# Designing a minibinder against a pyridoxamine 5'-phosphate oxidase family protein

Target sequence: MKLGDYFEKKRGIGVLATANASGEVAIALYARPHAAGGRTIEFIMADRLSRRNLVKNPHAAYLFVERGDGYRGRRLYLTKTGEERDSGRIDALRRTRLGARRRSSGPRFLVSFRVDRVLPLVGPPSGGSRRAGGAGKDVHDGGR

Starting binder sequence: MTPEEEFLEFLKEMVYGGLVPISDEERKEAIELIKEIKEMMKQPGYNPDKVQDLKDEIIEVLNQ

Co-folded model of the target and the binder:
């Protein structure tokens, strides 16, 4: 399932992790991101700690826990690729008409991320998941 | 209490308890959204996807 389809279909709670330039970590609740084509997702962010961390340190992680008691979900590893202050797309991205009509009390940023990795929330050992039939493709691909 | 009702109670505690550094205007917005979720959840068979959408908007108001 593509990430955009996943986040539009799954109910749950998300946590975004960011860090400042010194590596001091921060976490906060963040709503499900919006897919922007390819391996890109976007968050709507206020001008607060997480967004300010991302100005100097583009690395983030998003932990999403699906509704229920099955420990289902995903962990996304992210790199910021850009942002747009008060983007005209924000109202259209909000999932409710009431949200699209509300007036924010300050600037909102549409922050774009490349998705570097996707892991399950609680992963079994994945040691055999990439066994490429013993082809050893990576062995001869040293000139990458 | 359903997981959605539990999460709503958690959001109410954060908003009313002042645990999140938001403006008074943002607090009022979050409170109004919480009230809308409560009204929606009073209807038997409410759509949980629409409740999730409203929760997402509250989180957007609160996010740090």
């Amino acid at each position: 399932m593509k990430l955009g389809d996943y986040f539009e279909k799954k109910r749950g709670i998300g946590v975004l992790a960011t860090a400042n330039a010194s590596g001091e970590v921060a976490i906060a609740l963040y709503a499900r991101p919006h897919a922007a084509g390819g391996r890109t997702i976007e968050f709507i962010m206020a001008d607060r700690l997480s967004r300010r961390n991302l100005v100097k340190n583009p690395h983030a992680a998003y932990l999403f826990v699906e509704r229920g008691d099955g420990y289902r979900g995903r962990r996304l590893y992210l790199t910021k690729t850009g942002e747009e202050r008060d983007s005209g797309r924000i109202d259209a991205l909000r999932r409710t008409r009431l949200g699209a009509r509300r007036r924010s009390s300050g600037p909102r940023f549409l922050v774009s991320f490349r998705v570097d990795r996707v892991l399950p929330l609680v992963g079994p050992p994945s040691g055999g998941s990439r066994r490429a039939g013993g082809a050893g493709k990576d062995v001869h691909d040293g000139g990458r | 209490m359903t997981p959605e009702e539990e999460f709503l109670e958690f959001l109410k505690e954060m908003v009313y308890g002042g645990l999140v550094p938001i403006s008074d205007e943002e607090r009022k917005e979050a409170i109004e959204l919480i009230k809308e979720i409560k009204e929606m959840m009073k209807q038997p068979g409410y759509n949980p996807d629409k409740v999730q959408d409203l929760k997402d908007e509250i989180i957007e108001v609160l996010n740090q």

All structures and outcomes here are computed rather than measured, with each effect drawn from a comparison of predicted interfaces.

## The loop after helix 1 and the start of helix 3

Round 1. Is the S23N variant predicted to bind the target more tightly than the starting design?

Result: No, predicted binding is essentially unchanged, and the starting design remains the running best. Serine and asparagine at this loop position both only graze target S105, so the swap probably has little to act on.

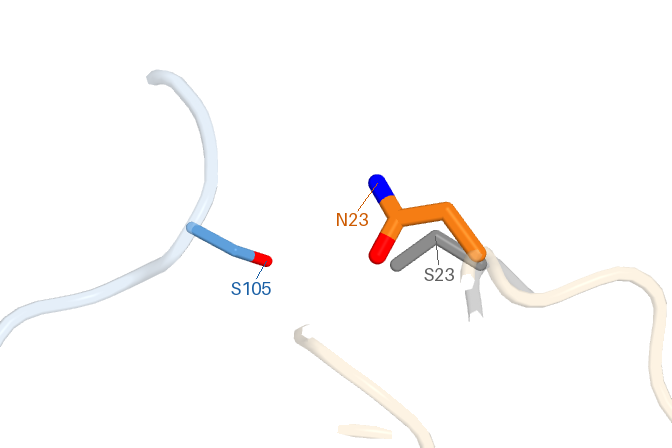
S23N beside target S105, with the old side chain gray, the new one orange and the target's residues blue. Here and below, any dashes link polar atoms that lie close in one sampled model; the description keeps to bonds found in a majority of the models.

Round 2. Is the Q52F variant expected to be a stronger binder?

Result: Yes, it is predicted to be stronger and becomes the running best. In helix 3, binder Q52 rests against target R11 and R32 and hydrogen-bonds to the G12 backbone. F52 gives up that bond and lies against target R11, G12 and R67, while binder D49 and D53 gain salt bridges to R67 and R11, respectively. An aromatic ring can pack well against arginines, which may explain the gain in this setting.

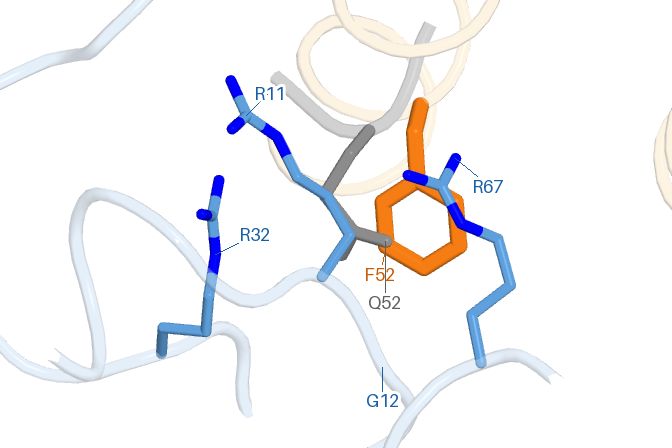
Q52F with target R11, G12, R32 and R67.

Round 3. How would D49F/F52Q change the binder's modelled engagement with the target?

Result: It greatly weakens predicted engagement, and the pair is dropped. Binder D49 had formed salt bridges with target R11 and R67, but the variant cannot be placed reliably, so its contacts are unknown. The loss exceeds what undoing round 2 should cost, suggesting that phenylalanine is a poor substitute for the acid at 49.

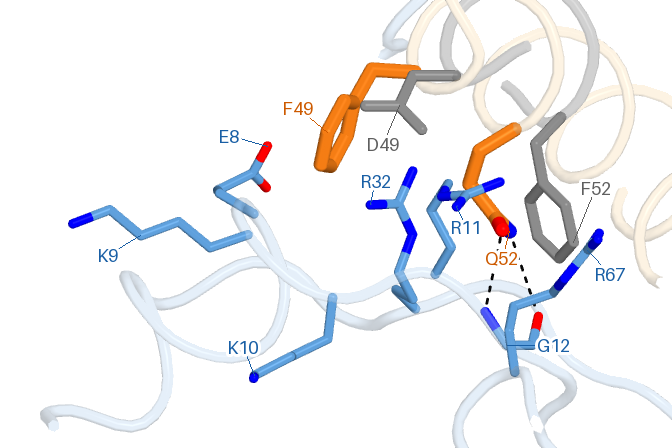
D49F/F52Q with target residues including R11, G12, R32 and R67.

Round 4. Does the S23H/D56I variant hold on to the target more tightly?

Result: Seemingly not; its predicted grip loosens sharply, and the running best stands. No trustworthy arrangement of the complex emerges. Binder S23 was peripheral, whereas D56 in helix 3 touched target A31 and paired with R32. Losing that charge pair is a plausible cause, though the two mutations are not separated.

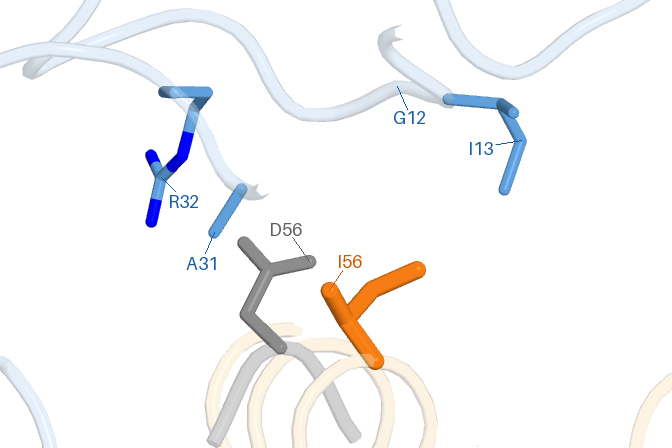
D56I with target G12, I13, A31 and R32.

Round 5. After the E25N/F52Y mutations, does predicted binding go down?

Result: No, it stays level in the prediction, and neither mutation is kept. Binder Y52 meets target R11, G12 and R67 just as F52 does, so the added hydroxyl appears to offer little. In helix 2, N25 only brushes target S105, where E25 had packed, and binder E26 takes up that packing.

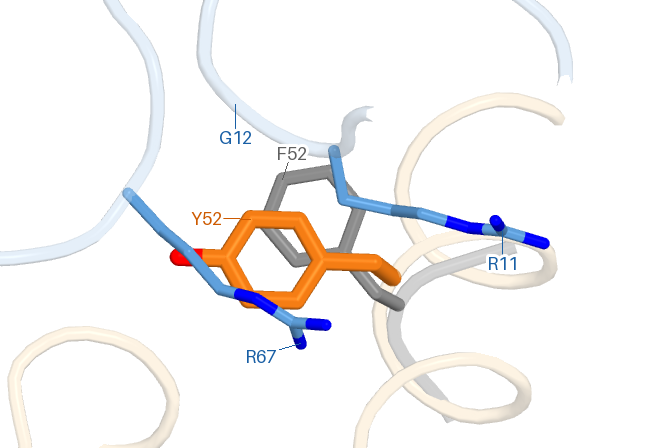
F52Y with target R11, G12 and R67.

## Helix 1 and the C-terminal tail

Round 6. Is the F7L/N63Q variant predicted to bind more tightly than the running best?

Result: Yes, it is predicted to bind far more tightly, and both mutations are carried forward. In helix 1, F7 had no lasting contact and L7 just reaches target I13. In the tail, Q63 retains N63's packing against target Y30 and its backbone hydrogen bond to R48. It adds packing against target M45 and A46 and hydrogen bonds to the backbone of I44 and A46. The extra methylene probably brings the amide within reach of that backbone, although neither mutation is tested alone.

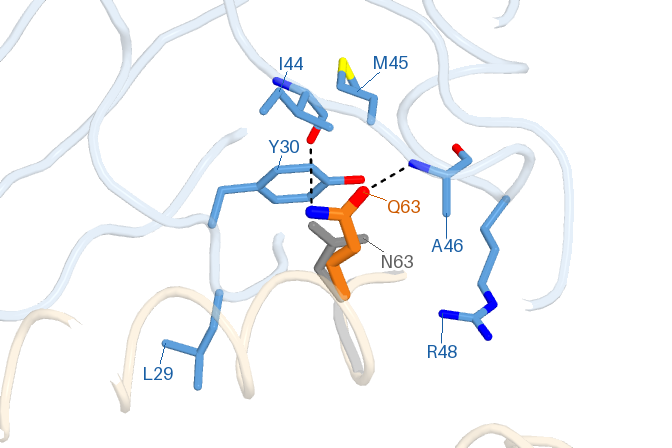
N63Q with target Y30, I44, M45, A46 and R48.

## Along helix 3

Round 7. Is the F52Q variant expected to be a stronger binder?

Result: No, it is predicted to be much weaker, so F52 stays. Glutamine recovers the hydrogen bond to the target's G12 backbone and the contact with R32, but leaves R67. Binder D49 also loses its salt bridge to target R67, and binder M14 comes off target L29. With these neighbours, the regained bond apparently cannot make up for the ring.

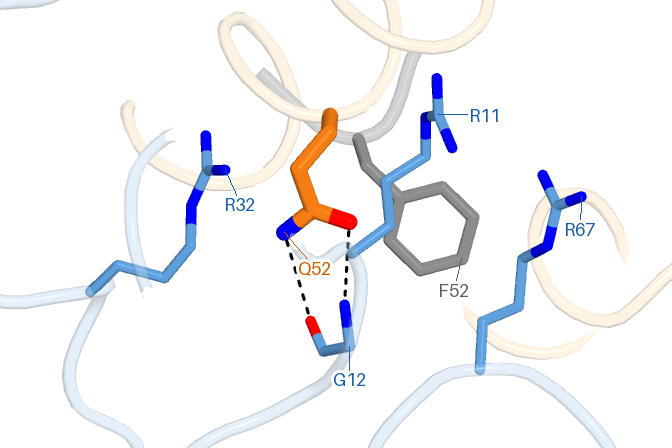
F52Q with target R11, G12, R32 and R67.

Round 8. How would E60Q change the binder's modelled engagement with the target?

Result: It weakens predicted engagement severely and is discarded. Binder E60 lies against target I44 and forms salt bridges with R94, R102 and R108. Q60 still touches I44 but offers the arginines only a hydrogen bond to R94. Since the two side chains are nearly the same shape, the negative charge is very likely what matters.

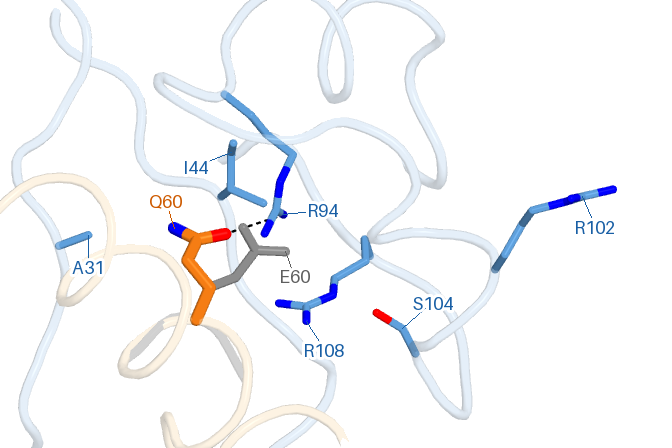
E60Q with target I44, R94, R102 and R108.

Round 9. Does the E60Q/V61I variant hold on to the target more tightly?

Result: Seemingly not; its modelled grip is far looser, and neither mutation is retained. Binder Q60 again loses the salt bridges, now touching target A31 and hydrogen-bonding to R94. Binder I61, like V61, bonds to target R48 through its own backbone, which a larger side chain would hardly improve. E60Q alone already produces a large loss, and V61I does not rescue it.

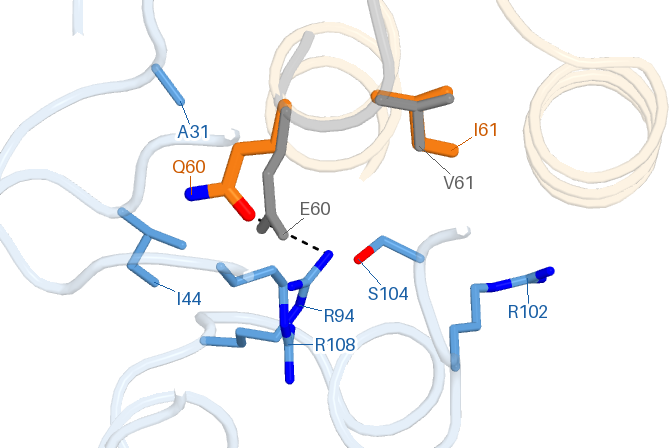
E60Q/V61I with target A31, I44, R94, R102 and R108.

Round 10. After the K55Y mutation, does predicted binding go down?

Result: No, computed binding stays level, and K55 remains. The binder's lysine touches target I13 and hydrogen-bonds to the G12 backbone. Tyrosine keeps the packing without the bond, while binder L7 settles against I13. Either these changes offset each other or the lysine's bond is worth little.

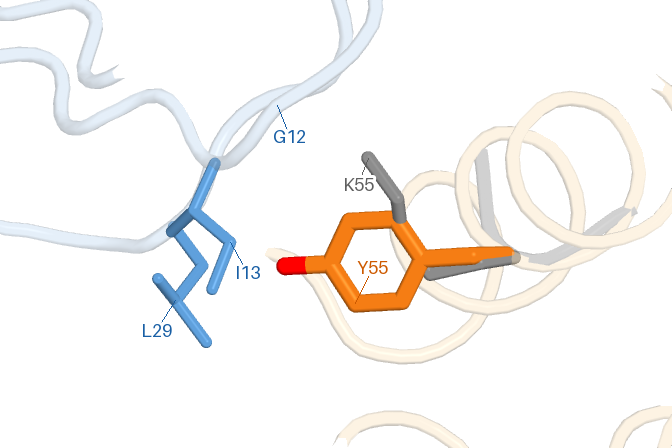
K55Y with target G12, I13 and L29.

Round 11. Is the M14I/E60M variant predicted to bind more tightly than the running best?

Result: No; predicted binding is far weaker, and the pair is set aside. In helix 1, I14 loses the contact M14 made with target L29. Binder M60 packs against target I44 and R94 but cannot form salt bridges. This fits a need for charge at 60, though M14I may share the blame.

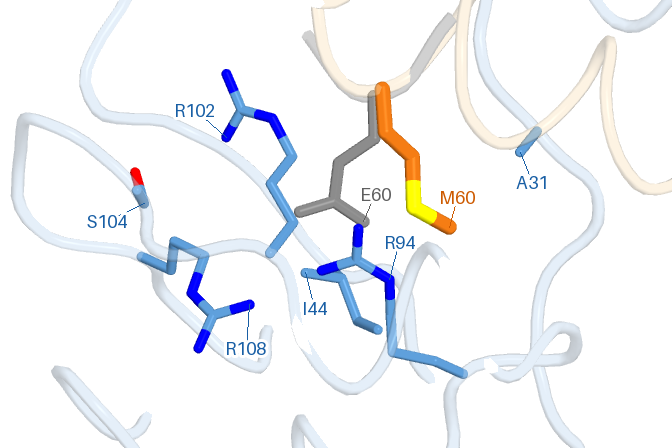
E60M with target I44, R94, R102 and R108.

Round 12. Is the F52Q/K55A variant expected to be a stronger binder?

Result: Yes, it is predicted to be stronger and becomes the running best. Binder Q52 leaves the ring's contact with target R67, sits against R11, G12 and R32, and hydrogen-bonds to the G12 backbone. A55 gives up the lysine's contacts with target G12 and I13, while binder L7 and F10 now pack against I13.

This variant differs from that of round 7 only by K55A, so alanine at 55 turns a large loss into a gain when Q52 is present. Perhaps lysine competes with glutamine around target G12, or keeps helix 1 from closing on I13.

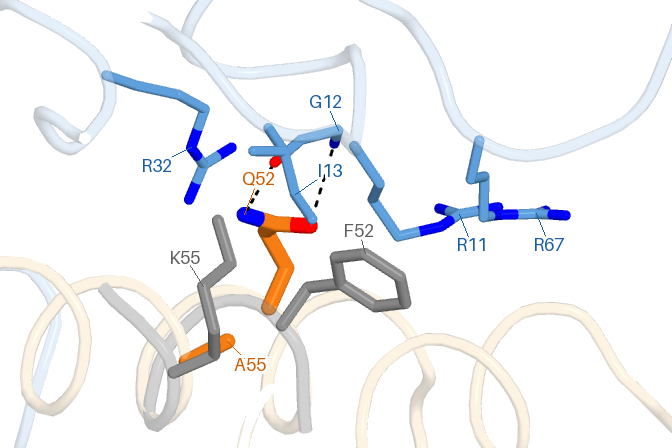
F52Q/K55A with target R11, G12, I13, R32 and R67.

## The tail and the edges of the interface

Round 13. How would E4M/Q64I change the binder's modelled engagement with the target?

Result: It greatly weakens predicted engagement, and the running best stands. Binder Q64 had packed against and hydrogen-bonded to target R48, with backbone bonds to L49 and S50. I64 only skims target A28 and R48, and the binder shifts position. In helix 1, M4 rests on target R67, whereas E4 barely reached R11. A released tail could explain the loss, but either mutation might drive the shift.

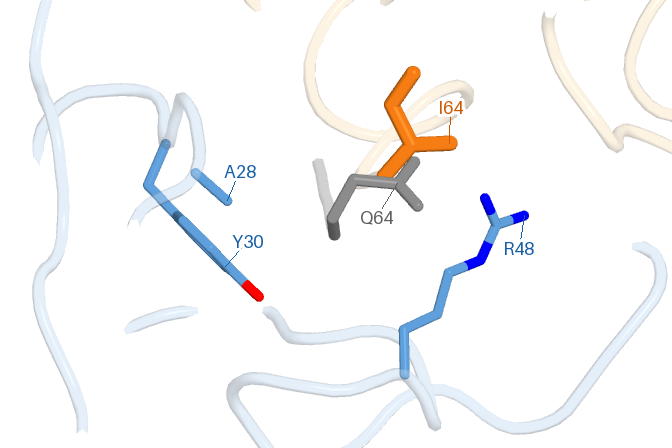
Q64I with target A28, Y30 and R48.

Round 14. Does the I22L variant hold on to the target more tightly?

Result: Seemingly not; its predicted grip stays similar, and I22 is retained. This binder loop residue only grazes target R48, and leucine makes no steady contact. Binder P21 and Q64 lose hydrogen bonds to R48, but new contacts, including one from the Q64 backbone to target Y30, may compensate.

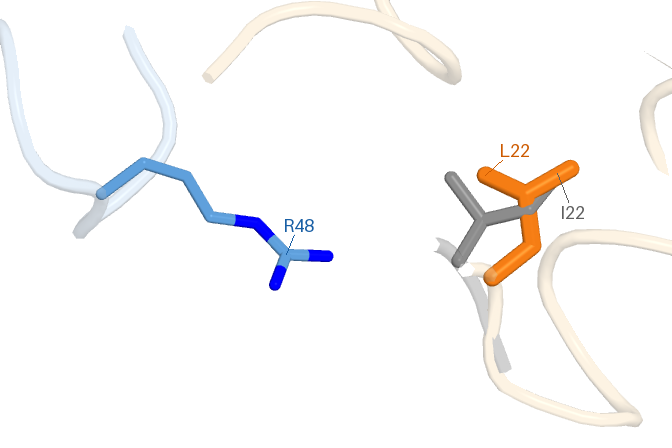
I22L with target R48.

Round 15. After the P48E/Q63Y mutations, does predicted binding go down?

Result: Yes, predicted binding falls steeply, and both are rejected. At the start of helix 3, E48 keeps proline's contact with target R11 and adds a salt bridge. Binder Y63, however, touches only target L29, abandoning glutamine's network with Y30, I44, M45, A46 and R48. The bulky ring probably cannot fit where the amide did, though its effect is not isolated.

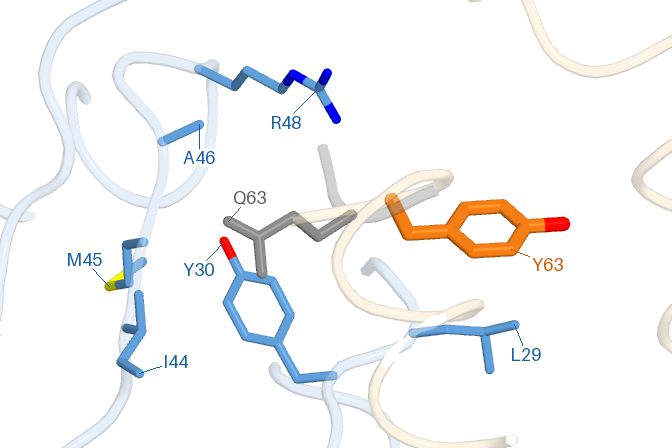
Q63Y with target L29, Y30, I44, M45, A46 and R48.

Round 16. Is the P48N/D53N variant predicted to bind more tightly than the running best?

Result: No; computed binding is much weaker, and the running best is unchanged. Binder N53 still lies against target R95, but a neutral hydrogen bond replaces D53's salt bridge to R32. Binder N48 loses proline's packing against target R11 and scarcely reaches R67. The lost charge, the lost packing or both could be responsible.

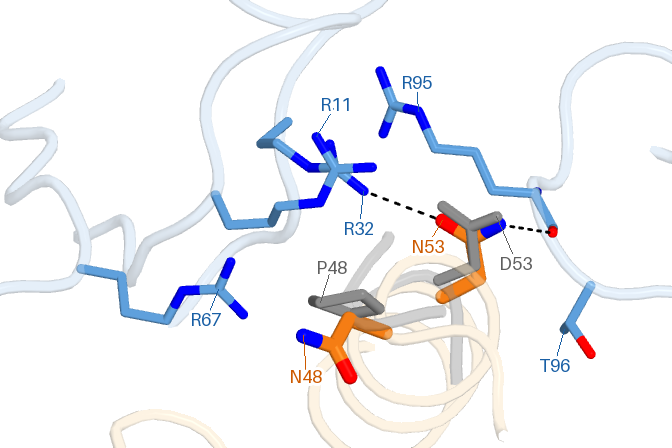
P48N/D53N with target R11, R32, R67 and R95.

## The whole interface

The overall best is the round 12 design, predicted to bind far better than the start, with a confidently modelled interface. It carries F7L/K55A/N63Q, with position 52 back at its original glutamine.

Final binder sequence: MTPEEELLEFLKEMVYGGLVPISDEERKEAIELIKEIKEMMKQPGYNPDKVQDLADEIIEVLQQ

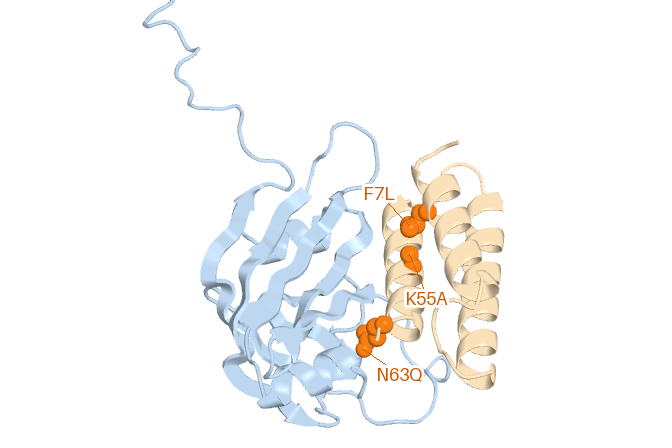
The final complex, with the target pale blue, the binder pale orange and side chains that differ from the start as orange spheres.

The predictions favor an acidic helix 3 facing this arginine-rich site. Binder E60, paired with target R94 and R108 in the final model, has the clearest support. Binder D49, D53 and D56 pair with target R11, R32 or R95, though each was changed only alongside another mutation. Nonpolar packing complements the charges, with binder L7 and F10 on target I13 and binder I59 on target L29, Y30 and A31.

In the tail, the predictions favor glutamines at 63 and 64, which hydrogen-bond along the target between I44 and S50. Binder positions 52 and 55 are best chosen together: an aromatic ring at 52 suits lysine at 55, but glutamine with alanine fares better.

Substitutions tried at binder 22, 23 and 25 show no predicted benefit. The changes to avoid are those seen in the much weaker models: neutralizing the acids at 49, 53, 56 or 60, putting tyrosine at 63 or isoleucine at 64, and pairing Q52 with K55.